Student: A proline sits in the middle of this site on the head-to-tail connector protein, among other hydrophobic residues. What suits a nanobody here?

The target is: MIFARPVWADNRKSPLPDVIPLREAPFAGDGIRLQNGAELLVIRRTFLELPDDPAQASGHVDLILTVREK

The starting binder is: QVQLQESGGGLVQPGGSLRLSCAASGFTGEVLLESWVRQAPGKGLEVVSDIGAVVVSIYYADSVRGRFTISRDNAKNTLYLQMNSLKPEDTAVYYCAKIELGSSGKPKEYRGPGTQVTVSS

Predicted complex (target, then binder):
Amino acid sequence: MIFARPVWADNRKSPLPDVIPLREAPFAGDGIRLQNGAELLVIRRTFLELPDDPAQASGHVDLILTVREK
Amino acid sequence: QVQLQESGGGLVQPGGSLRLSCAASGFTGEVLLESWVRQAPGKGLEVVSDIGAVVVSIYYADSVRGRFTISRDNAKNTLYLQMNSLKPEDTAVYYCAKIELGSSGKPKEYRGPGTQVTVSS
Repeated sequence: MIFARPVWADNRKSPLPDVIPLREAPFAGDGIRLQNGAELLVIRRTFLELPDDPAQASGHVDLILTVREK
Repeated sequence: QVQLQESGGGLVQPGGSLRLSCAASGFTGEVLLESWVRQAPGKGLEVVSDIGAVVVSIYYADSVRGRFTISRDNAKNTLYLQMNSLKPEDTAVYYCAKIELGSSGKPKEYRGPGTQVTVSS
């Protein structure tokens, strides 16, 4: 299971989920449909490494997904 | 305190059907994902099906696709697995699992005690 944090590509302030669980990393061009009816288009994926300091691992996600509204 | 309780298991003949239920309580954080996981005798854990609680998504293992259906009733806070066309290889303990976003921001998995499903002549 991969945990991703979505972020808006255009600095939009509308709420996004803090964390999305994914079975695999989506590619650019893939869509993600949210339960609130929003549809997101993946623009970019940025893989993250775990911090060396365990205290900094809190709230860590595997992946940042840069998204736009589809 | 988080509690998950499965029910609906039992003994059925091949080709039969069962509906599993999972009652949940005590979650205070955001639930991200809900799952059915099984363990056949002498085997490891296998994810049977997932349903997204935040993202609209459903996953089925290849071995159950077309025969099993996951669903959720939000009003009853209950997860279901409809199992049709059951085969002997579906014999396993079936667990309900949920992933909650903890107060630290780290995802945490909770799993119930399981319900036995036995498919035999």

Tutor: Every structure and effect here is computed by comparing predicted interfaces, and none is measured. Numbering runs sequentially along each chain. Mutations are always in the binder, and each design builds on the best so far, the reference.

Student: L33 rests on target M1 and P21, and V55 on target I20 and I32. What do L33V and V55L do?

Tutor: They are expected to hurt. The binder has no reliable placement, so contacts cannot explain why.

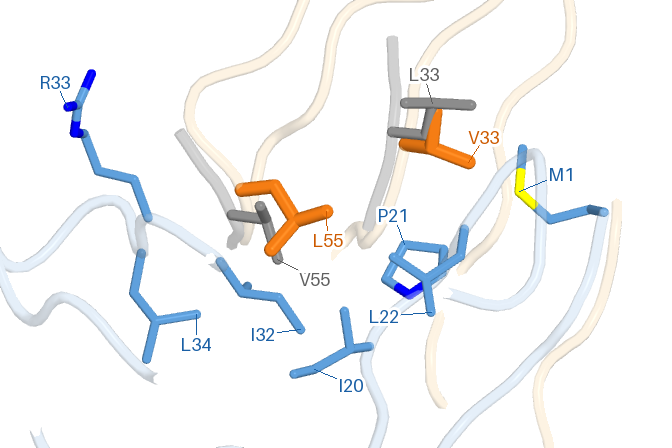
L33V and V55L near target M1, I20, P21 and I32, with old side chains gray, new ones orange and target residues blue. The close-ups each come from a single predicted structure, whose polar contacts are dashed; only those that persist from model to model count as bonds in the text.

Student: What about G52N and I99V? The glycine makes a backbone hydrogen bond with target Q35, and I99 touches target F3.

Tutor: The pair is predicted to stabilize the complex greatly and becomes the reference. N52 lies against target P21 and hydrogen-bonds to its backbone, while V99 keeps F3. Binder V54 gains target I20 and P21, though V55 loses I20. The asparagine may anchor CDR2, but neither mutation is isolated.

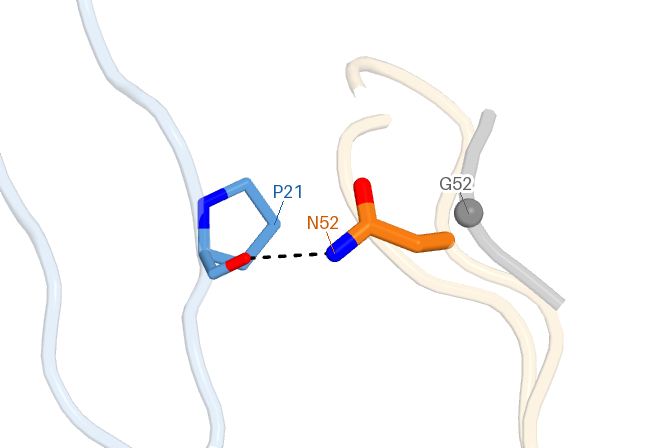
G52N beside target P21.

Student: L32 covers target V19 and P21, L33 meets M1, and A53 grazes Q35. How do L32Y, L33T and A53L fare?

Tutor: Together they are expected to hurt. Y32 adds target F3 and T33 shifts to P21, but binder N52, V99 and L101 each lose packing. The new contacts may come at their neighbors' expense.

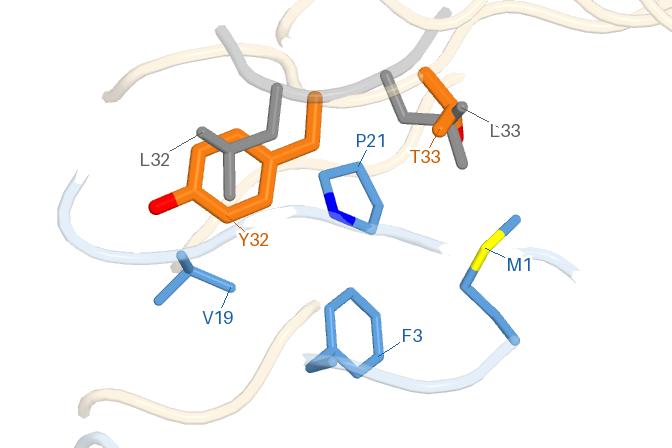
L32Y and L33T with target M1, F3, V19 and P21.

Student: And D50Y, V56Y and P107I? D50 forms a salt bridge with target R23, V56 touches Q35, and P107 meets F3, V19 and G59.

Tutor: Strong destabilization is predicted. Y56 hydrogen-bonds to target Q35, and I107 adds V61 and a backbone bond with G59. However, Y50 trades the salt bridge for target M1, which plausibly outweighs those gains.

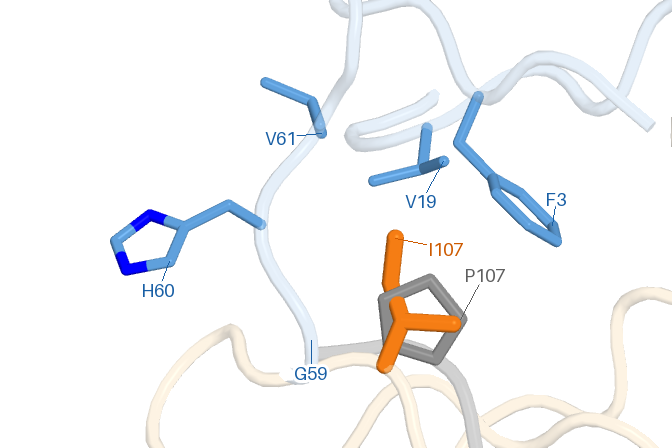
P107I with target F3, V19, G59 and V61.

Student: Suppose we make L32G, A53S and Y59W, where the old residues touch target V19 and P21, skim Q35 and lean on R23, respectively.

Tutor: That is expected to hurt. W59 keeps target R23, but G32 hardly reaches P21, and several contacts elsewhere disappear. Losing leucine's hydrophobic cover is one likely cost.

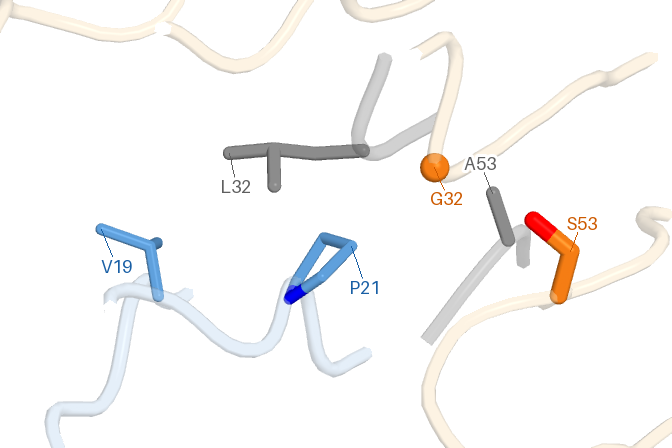
L32G and A53S with target V19 and P21.

Student: What of L33V, V55D and V56E? L33 contacts target M1, V55 brushes I20 and the strand around I32, and V56 contacts Q35.

Tutor: They are predicted to destabilize the complex severely, and no dependable pose emerges. A carboxylate beside those target isoleucines may be costly, since it sheds water without finding a partner.

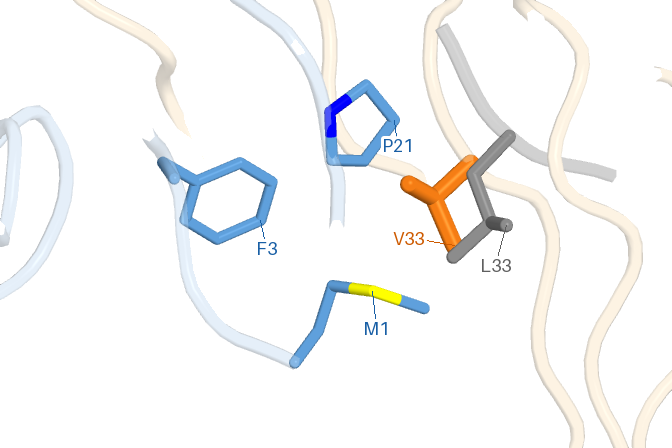
L33V near target M1, F3 and P21.

Student: V54 nestles against target P17, I20 and P21 and pairs backbones with Q35. P107 meets target F3, V19 and G59. What happens with V54F and P107F?

Tutor: This design is expected to hurt badly. Its placement is uncertain, so crowding by the rings is only a guess.

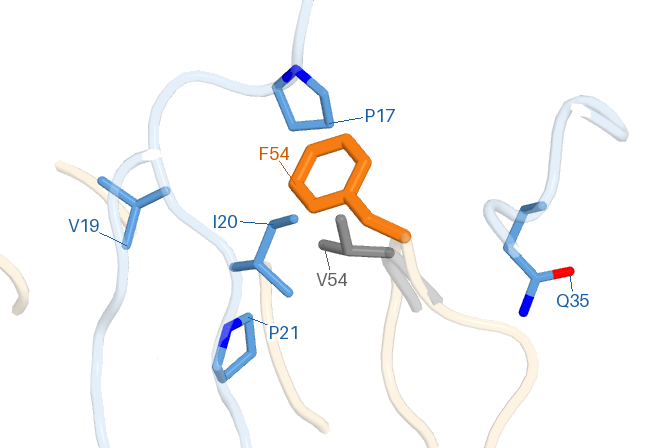
V54F among target P17, I20, P21 and Q35.

Student: How about P107Y at that same spot, with N52Y replacing the asparagine bonded to target P21?

Tutor: The prediction is a large destabilization, with no trustworthy pose. Tyrosine probably cannot reproduce the short amide's hydrogen bond, though either mutation could be responsible.

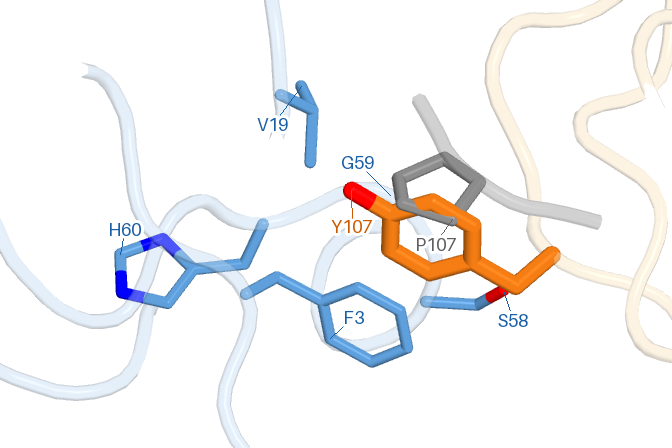
P107Y near target F3, V19 and G59.

Student: N52 and V54 both touch target P21. What do N52W and V54N give?

Tutor: They are expected to hurt greatly. The arrangement is unresolved, but I suspect bulk at 52, polarity at 54, or both suit this hydrophobic patch poorly.

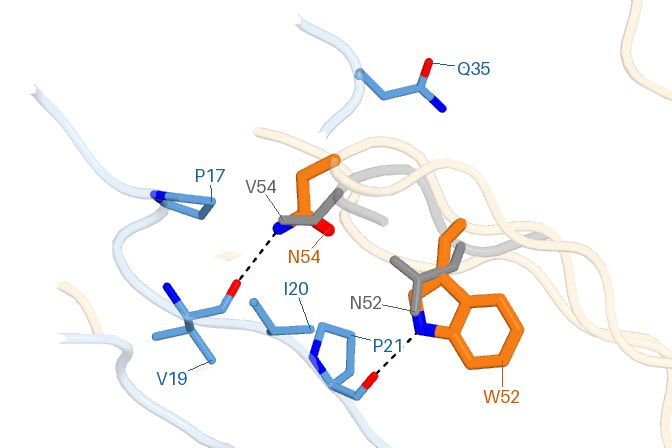
N52W and V54N with target P17, I20, P21 and Q35.

Student: And V55I alone? The valine only skims target I20 and I32 through Q35.

Tutor: It is expected to help, and joins the reference. I55 settles against target I20 and I32 and makes a backbone hydrogen bond with Q35. One extra carbon seems to close a gap while preserving the beta-branching that suits a strand.

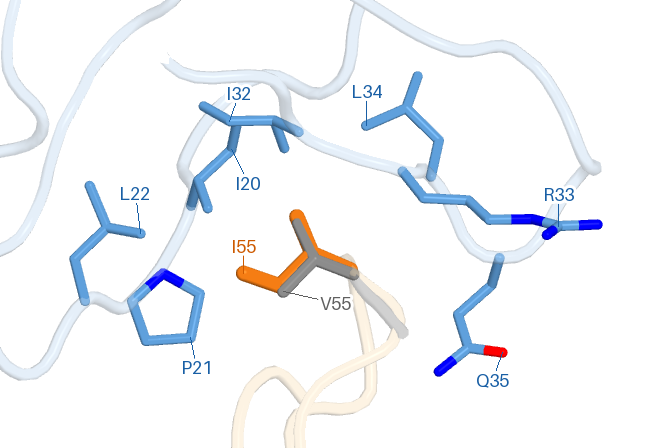
V55I with target I20, I32 and Q35.

Student: Consider D50Y, V56S and L101E. D50 pairs with target R23, V56 lies along R33 and Q35 with a backbone bond to R33, and L101 touches V19.

Tutor: They are predicted to destabilize the complex sharply. Without a credible pose, I can only infer that losing the salt bridge and nonpolar packing matters.

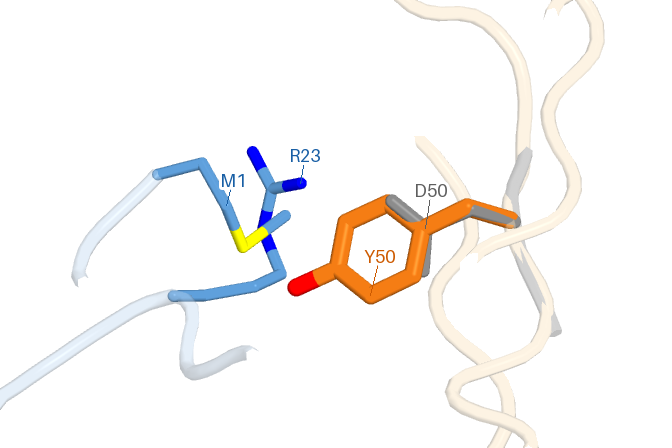
D50Y laid onto the earlier design's pose, near target M1 and R23.

Student: What about D50S, V54I and P107N? These alter the partners of target R23, of the P17, I20 and P21 patch, and of F3 and G59.

Tutor: The combination is expected to hurt a great deal and has no settled placement. The acid is gone again, but its share cannot be separated from the others.

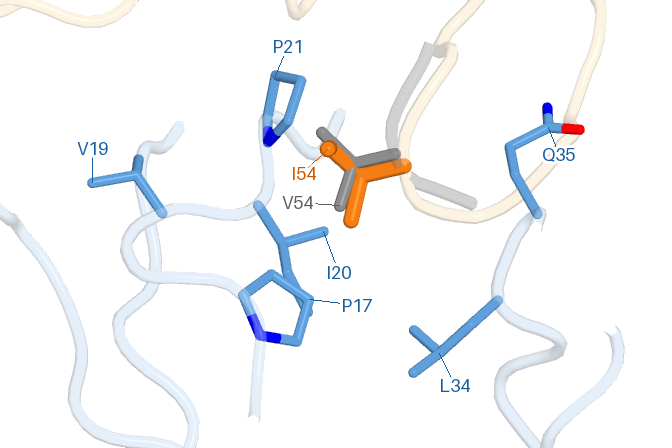
V54I laid onto the earlier design's pose, near target P17, I20, P21 and Q35.

Student: A53 grazes target Q35, while I55 holds I20 and I32. How do A53K and I55N do?

Tutor: Substantial destabilization is predicted, and the pose is unclear. A polar amide probably suits those isoleucines poorly, although the lysine may contribute.

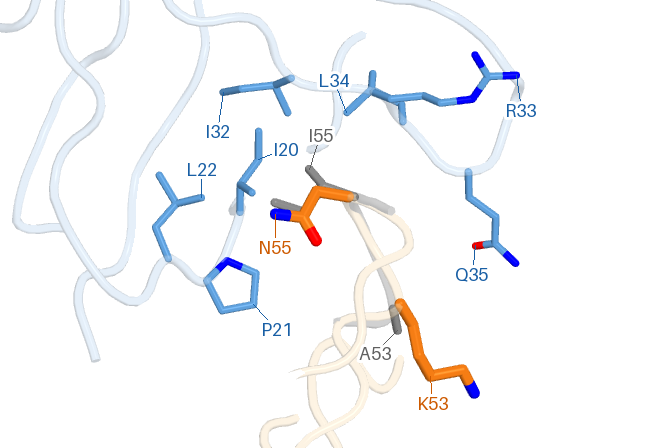
A53K and I55N near target I20, I32 and Q35.

Student: What does L32Y do by itself, replacing the leucine on target V19 and P21?

Tutor: It is expected to hurt strongly. Y32 retains both partners, and binder K106 loses target G59. Those contacts hardly explain so large an effect.

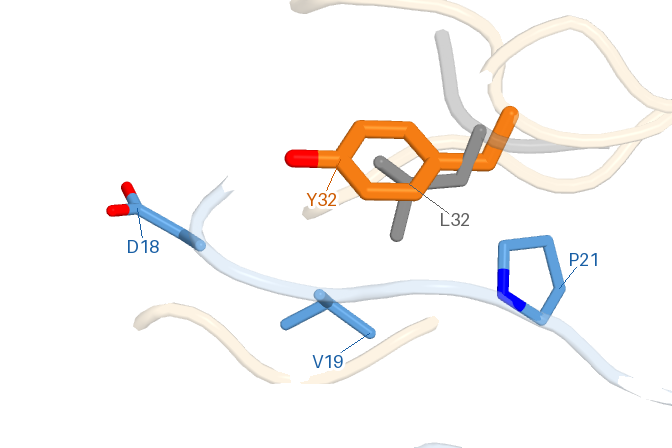
L32Y with target D18, V19 and P21.

Student: And A53G, G105L and K106R? A53 brushes target Q35, G105 brushes V19, and K106 rests on G59.

Tutor: This design is predicted to stabilize the complex, so all three enter the reference. L105 reaches target D18, while G53 and R106 make only glancing contact. Leucine's added surface could be the reason, but it is not isolated.

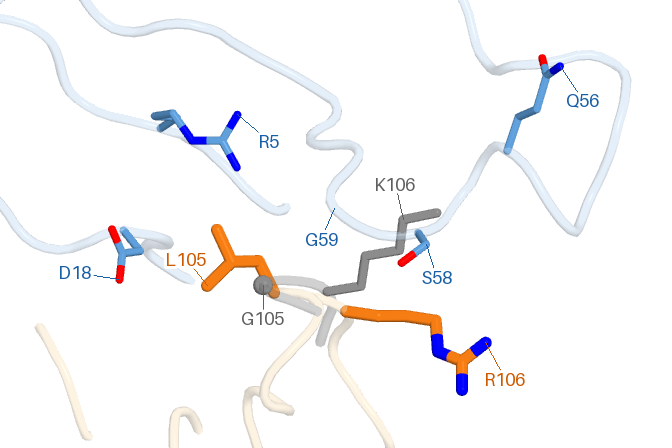
G105L and K106R with target R5, D18, S58 and G59.

Student: G102 has no lasting target contact. What does G102T do?

Tutor: The predicted stability is essentially unchanged, and the reference stays. T102 finds no steady partner either, presumably because it lies outside the interface.

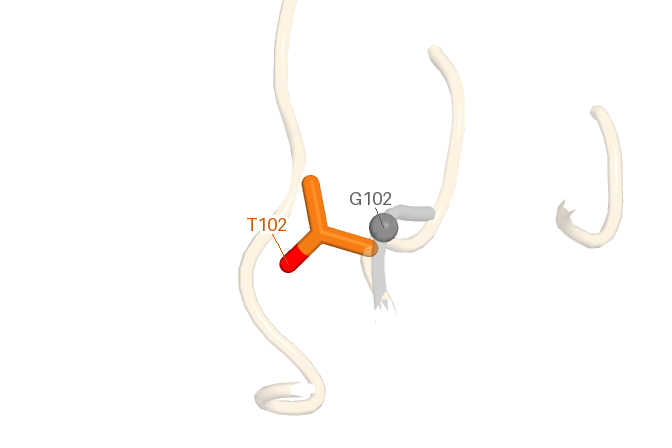
G102T, with no target residue close enough to draw.

Student: What about L105Q and R106T? L105 touches target D18, and R106 skims S58 and G59.

Tutor: They are expected to hurt. Q105 gains a backbone hydrogen bond with target R5 but leaves D18, and binder I55 loses target I20. Binder L101 and P107 pick up target D18 and G59, apparently without making up the loss.

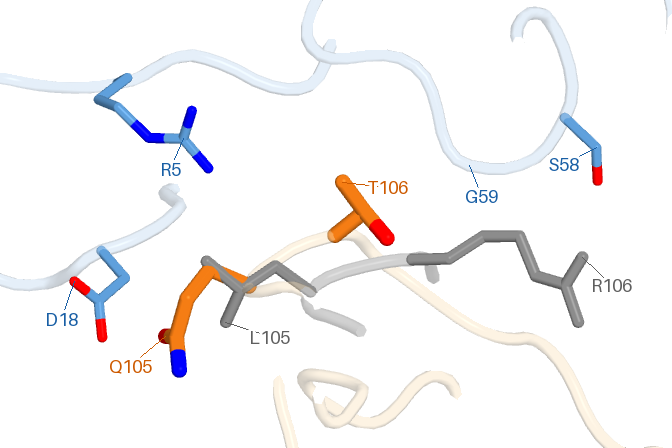
L105Q and R106T with target R5, D18, S58 and G59.

Student: Which design comes out best overall?

Tutor: The one carrying G52N, A53G, V55I, V99 from I99V, G105L and K106R. Its modelled interface is confident, and its complex is predicted to be far more stable than the starting one.

Its sequence is: QVQLQESGGGLVQPGGSLRLSCAASGFTGEVLLESWVRQAPGKGLEVVSDINGVIVSIYYADSVRGRFTISRDNAKNTLYLQMNSLKPEDTAVYYCAKVELGSSLRPKEYRGPGTQVTVSS

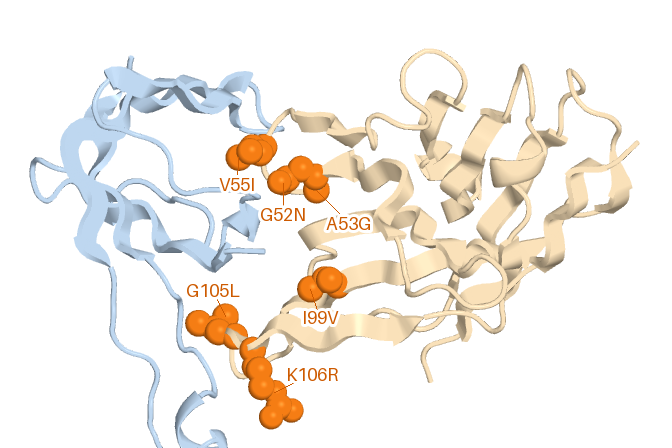
The whole final complex, with the target pale blue, the binder pale orange and side chains that differ from the start as orange spheres.

Student: So what does this target want from a binder?

Tutor: The predictions favor a CDR2 that pairs its backbone with target R33 and Q35 and presents compact, branched side chains: V54 against target P17, I20 and P21, I55 against I20 and I32, and V56 along R33 and Q35. They also favor two polar anchors, N52 for the backbone of target P21 and D50 for target R23.

Around that core, they favor leucines at binder 32, 33, 101 and 105, covering target M1, D18, V19 and P21, with V99 and P107 on target F3.

They disfavor tyrosine at 32. Judging from combined mutations, they also disfavor aromatic rings at 52, 54 or 107, polar residues at 54 or 55, and removing the acid at 50.